# A nanobody against a catfish chemokine-like domain

The starting design is a nanobody that rests all three of its CDR loops on a chemokine interleukin-8-like domain-containing protein from Tachysurus vachellii. Every structure and effect on binding here is a computed estimate, plausible but unmeasured.

Target sequence: MTEGLFIQQPRCKCTKTIPMKFPDHLIVKMEKFQPGPHCKNTEIIATVKLIKLFTRCLNPDDVQVQNALKRRNLV

Starting nanobody: QVQLVESGGGLVRTGGSLRLSCAASGSVNEFFLFKWYRQAPGLQREWIATIVKDSNTDYASSVEGRFTGSRENEETVYLYLNNLEPEDTAVYYCEVLDIEPYEDYWGQGTQVTVSS

Numbering runs sequentially along each chain, without an antibody scheme. In CDR3, Y102 lies against the target's I18, P19 and K21, while L97 and D104 also meet K21, and I99 touches the target's strand residue F54. In CDR1, L33 contacts target F22 and K35 hydrogen-bonds to the K21 backbone. CDR2 reaches target P23, H25, L26 and I51.

Each mutant is built on the working design, the best so far, and compared with it.

## CDR3 and its CDR1 neighbors

The first mutant, E100->L, replaces a CDR3 glutamate that has no stable target contact. The change is predicted to be damaging. No reliable binding pose emerges, so contacts cannot explain the loss.

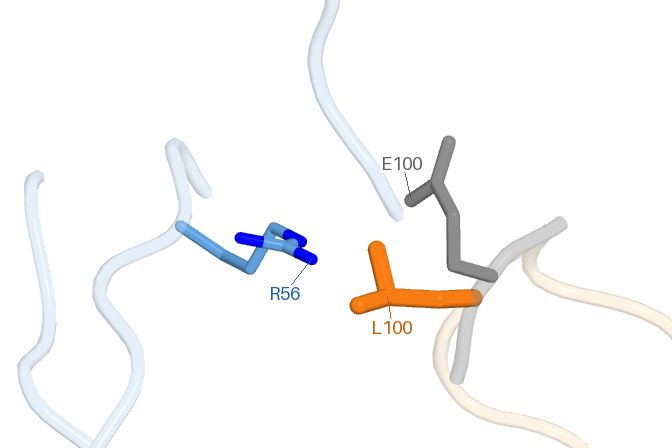
E100->L near target R56, with the old side chain gray, the new one orange and target residues blue. Only one of the repeated predictions is pictured each time, with dashes for its possible hydrogen bonds; the discussion ignores those that don't recur across predictions.

E30->D, L97->F and I99->L alter residues that respectively graze target I51, rest on K21 and touch F54. The modelled interaction gets weaker. The nanobody's placement becomes uncertain, and no single mutation can be blamed.

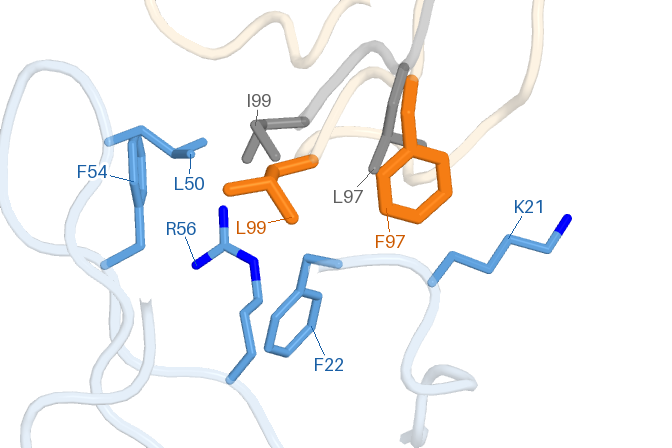
I99->L and L97->F with target K21, F22, L50, F54 and R56.

L33->Y changes the leucine against target F22, while E100->W enlarges the free glutamate. A large predicted loss follows, with no dependable pose. Either bulky ring might be hard to accommodate.

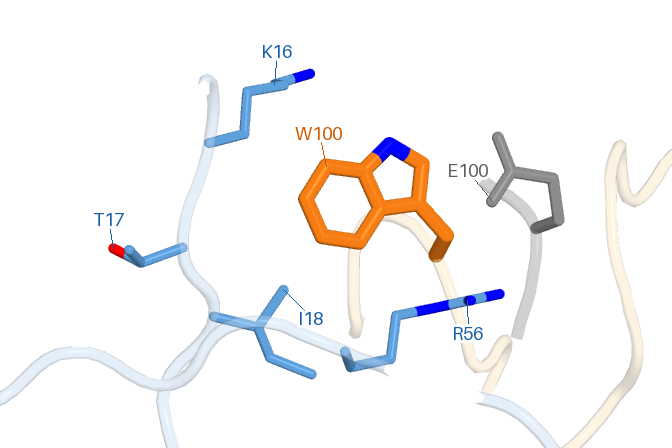
E100->W with target K16, T17, I18 and R56.

L97->W, alone, replaces a leucine lying against target K21. This is predicted to be damaging, and the complex is again poorly defined. Since phenylalanine here also accompanies a loss, space beside the lysine may be limited.

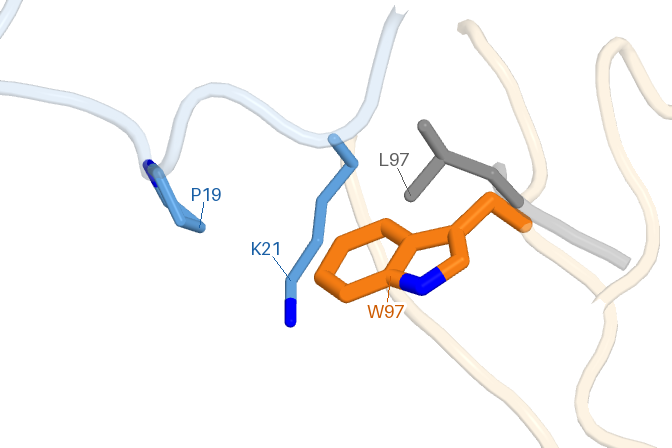
L97->W with target P19 and K21.

I99->V trims one carbon from the side chain touching target F54. The modelled interaction gets stronger, and this mutant becomes the working design. V99 still meets F54, while the binder's N29 gains contact with F54 and its E30 reaches L50 and hydrogen-bonds to the I51 backbone. Meanwhile the binder's K35 and D58 lose hydrogen bonds, and T50 leaves target P23. The benefit may come from a shift in seating more than from smaller size itself.

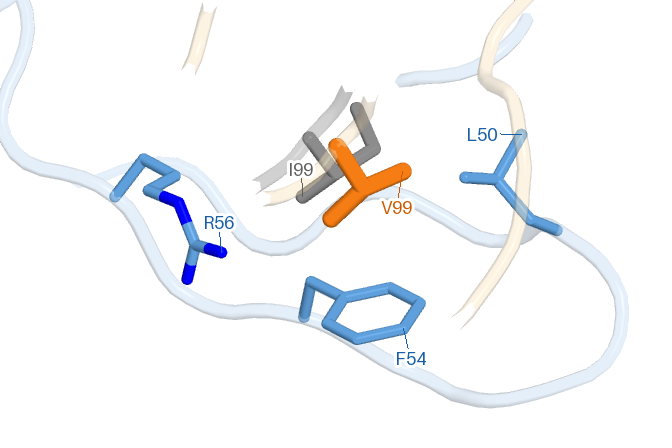
I99->V with target L50, F54 and R56.

## CDR1, CDR2 and the surface around target L50

F31->Y, V52->I and K53->G change residues that respectively brush target L50, contact P23 and lie on I51. The combination is predicted to be severely damaging. Without a trustworthy pose, the cause stays unresolved.

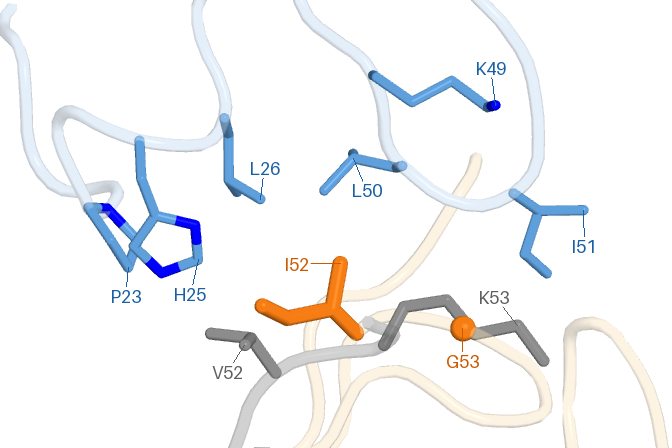
V52->I and K53->G with target P23, H25, L26, L50 and I51.

F31->Y next comes with T57->R, at a CDR2 position without a steady target partner. The result is a predicted loss. Neither new residue holds a contact, and the binder's N29 and E30 lose their grip on target F54 and the I51 backbone, suggesting that CDR1 is displaced.

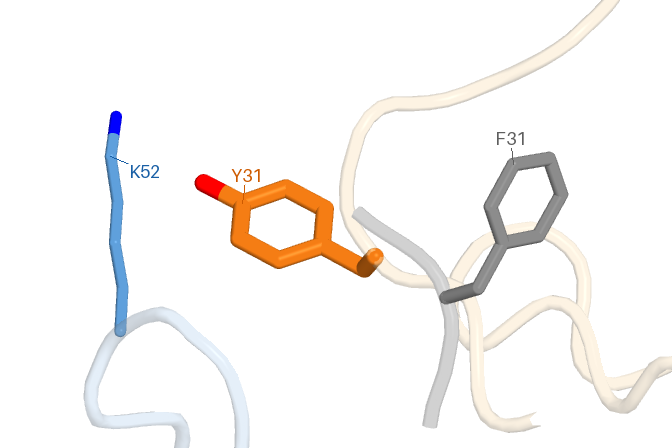
F31->Y with target K52.

D54->P and S55->T alter CDR2, where the aspartate just grazes target L26 and the serine makes no lasting contact; V99->F replaces the valine on target F54. Together they are predicted to be advantageous, and all three are kept.

The binder's P54 and T55 make no steady contact, but F99 spreads across target F22, V48, L50 and F54 and forms a backbone hydrogen bond with R56. The binder's F31 gains target K52 and F54, and K35 recovers its hydrogen bond, although the contacts N29 and E30 had gained are lost. A ring filling this hydrophobic patch is the likeliest explanation, though it is not tested alone.

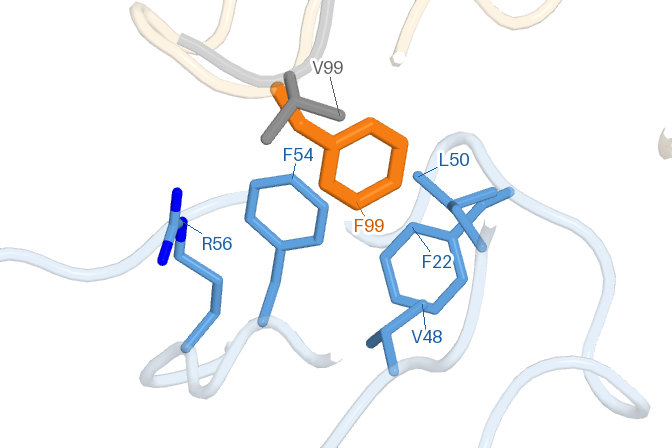
V99->F with target F22, V48, L50, F54 and R56.

## The target loop around K21

E30->F and D58->Q replace residues that contact target I51 and hydrogen-bond to H25, respectively. With them comes Y102->V, at a tyrosine that covers target I18, P19, K21 and F22 and hydrogen-bonds to the P19 and K21 backbone. The modelled interaction gets much weaker, and no convincing pose remains. Valine lacks both the ring and the hydroxyl, but the other mutations may contribute.

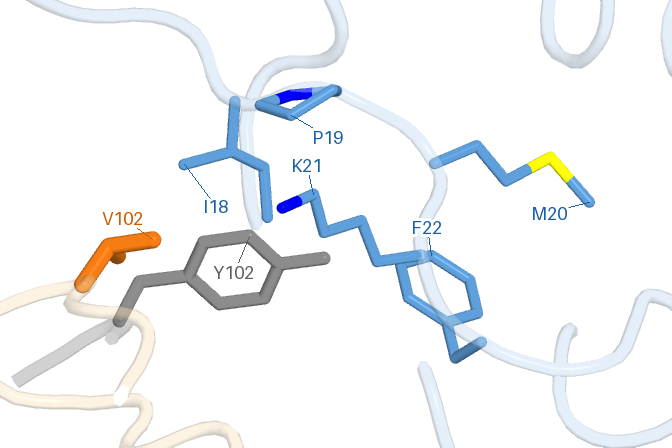
Y102->V with target I18, P19, M20, K21 and F22.

Y102->F takes the hydroxyl from that tyrosine, while D104->L replaces the aspartate salt-bridged to target K21. The predicted loss is large. F102 still lies on I18, P19 and K21, but its hydrogen bonds and F22 contact vanish, and L104 scarcely reaches the lysine. This loop seems to need polar partners as well as nonpolar cover.

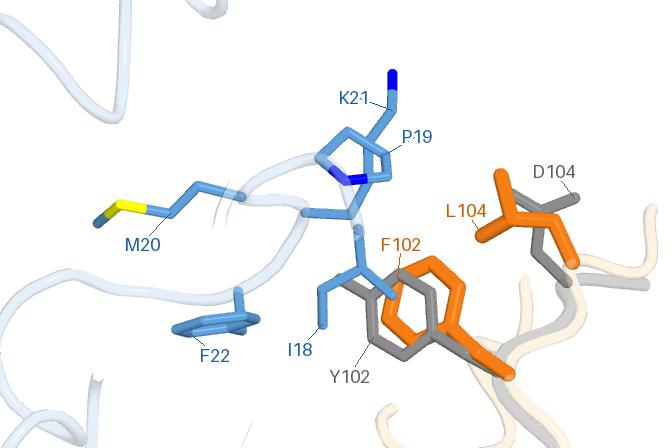
Y102->F and D104->L with target I18, P19, M20, K21 and F22.

## The target's L50 to F54 segment

F31->I replaces the CDR1 ring lying on target K52 and F54. It is predicted to be damaging. Isoleucine keeps only F54, and the binder's V52 slips off target H25. With tyrosine also appearing in losses, the position may prefer a flat, wholly nonpolar ring.

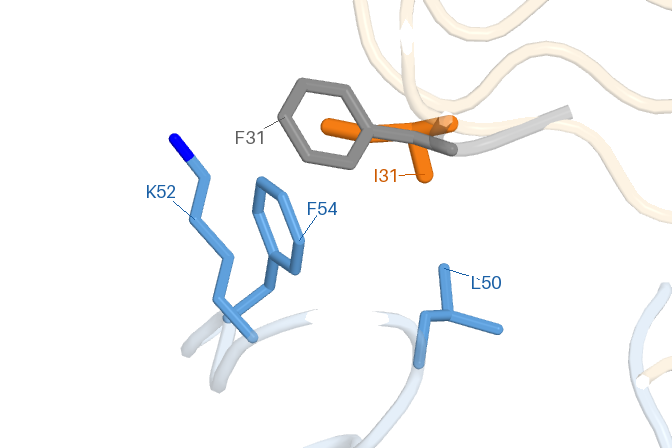
F31->I with target L50, K52 and F54.

F32->Y modifies a CDR1 residue without a stable contact, and K53->G removes a CDR2 side chain that now only skims target L50. A predicted gain results, and both mutations join the working design. Y32 lightly touches L50 and G53 has no steady partner, but framework residues R71 and E74 now meet target I51, while F31 gives up K52. Removing the lysine may let the framework approach, although the pair cannot be separated and glycine here also featured in an earlier loss.

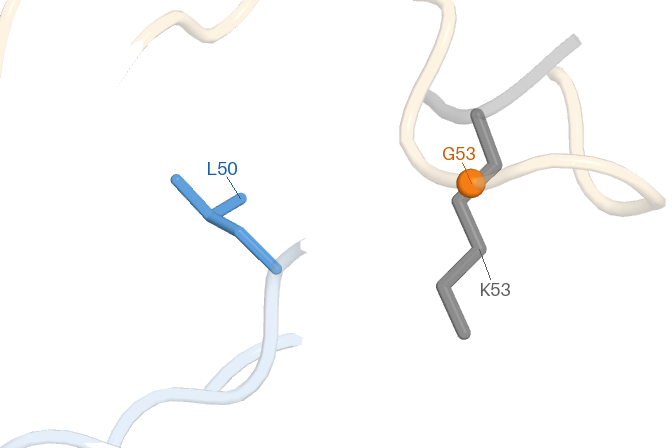
K53->G with target L50.

## The hydrophobic patch and its polar borders

Y32->F and T55->S revert residues with little or no target contact, while F99->I reverts the ring spanning target F22, V48, L50 and F54. The mutant is predicted to be strongly damaging. I99 retains only F54, without the R56 hydrogen bond; the framework leaves target I51, and L33 leaves L26. An underfilled patch is the probable cause.

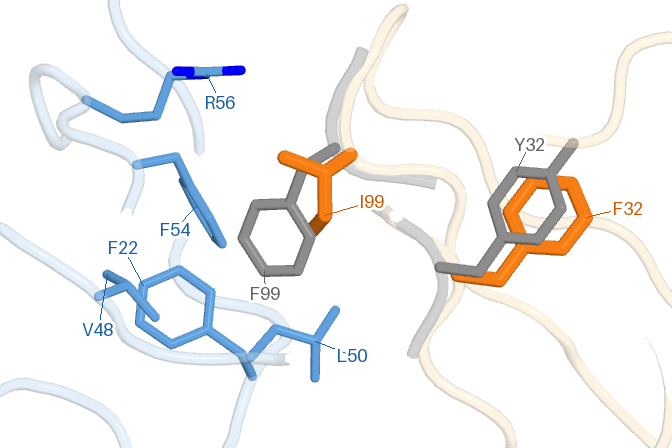
F99->I and Y32->F with target F22, V48, L50, F54 and R56.

F31->Y, D58->Q and Y102->F alter, respectively, a contact with target F54, the hydrogen bond to H25 and the tyrosine bonded to the P19 and K21 backbone. Here the modelled interaction gets far weaker. Y31 keeps F54, but Q58 trades H25 for P23, and F102 again packs without hydrogen bonding. Losing polar anchors at both sites plausibly accounts for the decline.

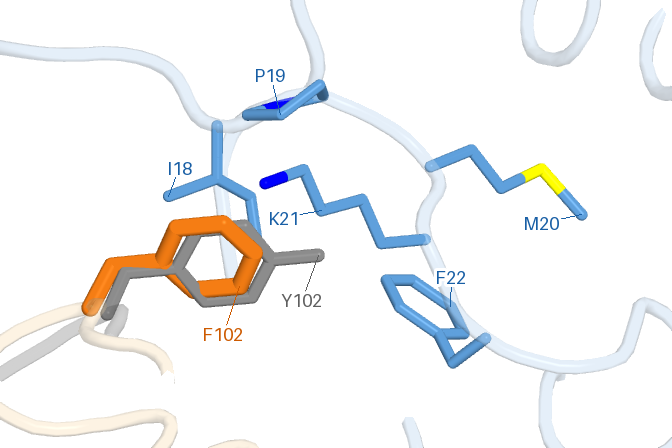
Y102->F with target I18, P19, M20, K21 and F22.

Y32->V shrinks the residue grazing target L50, and F99->I again removes the ring from the hydrophobic patch. Another large predicted loss follows. V32 has no steady partner, I99 holds only L50, and the binder's L33, R71 and L97 each lose a contact. The ring seems to support packing beyond its own.

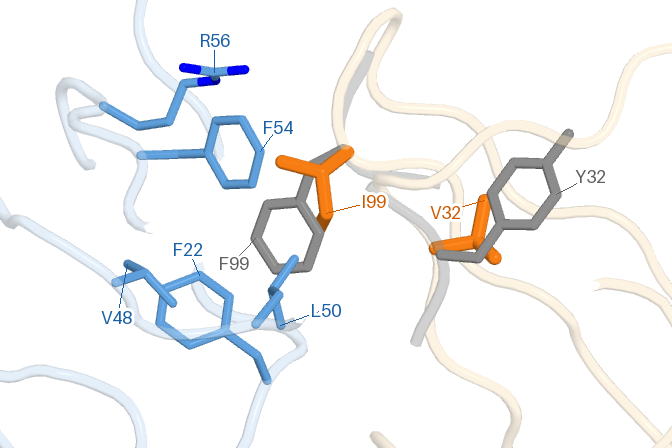
F99->I and Y32->V with target F22, V48, L50, F54 and R56.

Y32->V is then paired with E100->D, shortening a glutamate that by now forms a salt bridge with target R56. This pair is predicted to be damaging. V32 still brushes L50, but D100 hardly reaches R56, suggesting that length matters along with charge.

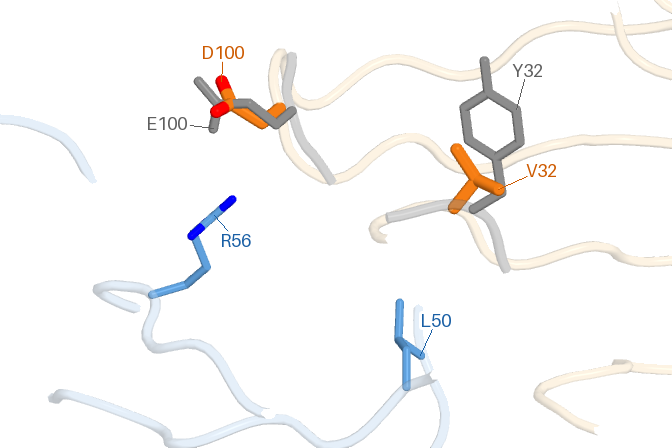
E100->D and Y32->V with target L50 and R56.

Y32->F and P54->S change binder residues with faint or no contact, while L33->I reshapes the leucine against target F22, L26 and L50. The modelled interaction gets weaker. F32 and S54 hold no contacts, I33 keeps only L50, and the framework releases target I51. Branching nearer the backbone may spoil the fit at 33, though the framework also lets go in the other mutant carrying Y32->F.

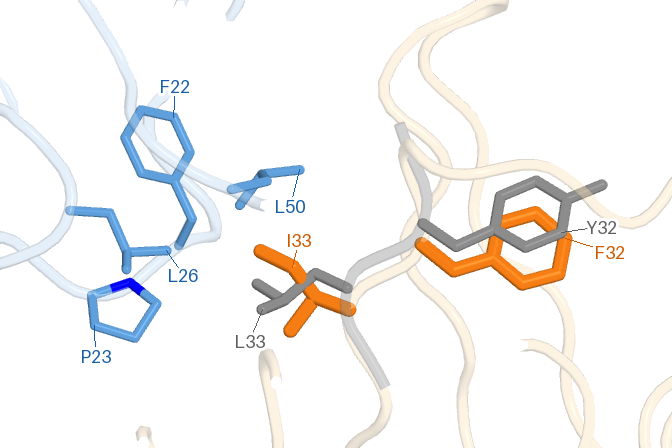
L33->I and Y32->F with target F22, P23, L26 and L50.

## What the target asks of a binder

The best design carries F32->Y, K53->G, D54->P, S55->T and I99->F. It is predicted to be far better than the start, with a confidently modelled interface.

Final nanobody: QVQLVESGGGLVRTGGSLRLSCAASGSVNEFYLFKWYRQAPGLQREWIATIVGPTNTDYASSVEGRFTGSRENEETVYLYLNNLEPEDTAVYYCEVLDFEPYEDYWGQGTQVTVSS

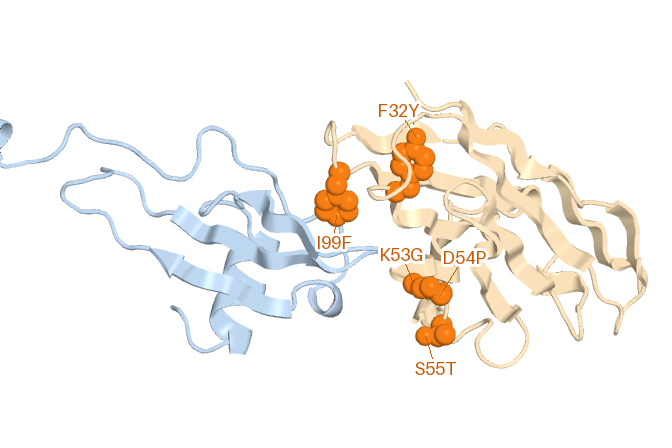
The whole final complex, with the target pale blue, the binder pale orange and side chains that differ from the start as orange spheres.

The predictions favor a hydrophobic core: phenylalanine at binder position 99 covering target F22, V48, L50 and F54, supported by leucines at 33 and 97 and phenylalanine at 31. Around it they favor well-matched polar groups: Y102 bonding to the P19 and K21 backbone, D104 pairing with K21, D58 with H25, and E100 reaching R56. The binder's K35 adds a hydrogen bond to the K21 backbone, and E30 a salt bridge to K52. Tyrosine at 32 together with glycine at 53 accompanies framework contact with target I51.

The predictions disfavor large rings at 97, isoleucine in place of the ring at 31 or 99, a shorter or nonpolar residue at 100, and removal of the hydroxyl at 102 or the acids at 58 and 104. Many of these preferences rest on combined mutations, so individual contributions remain inferred.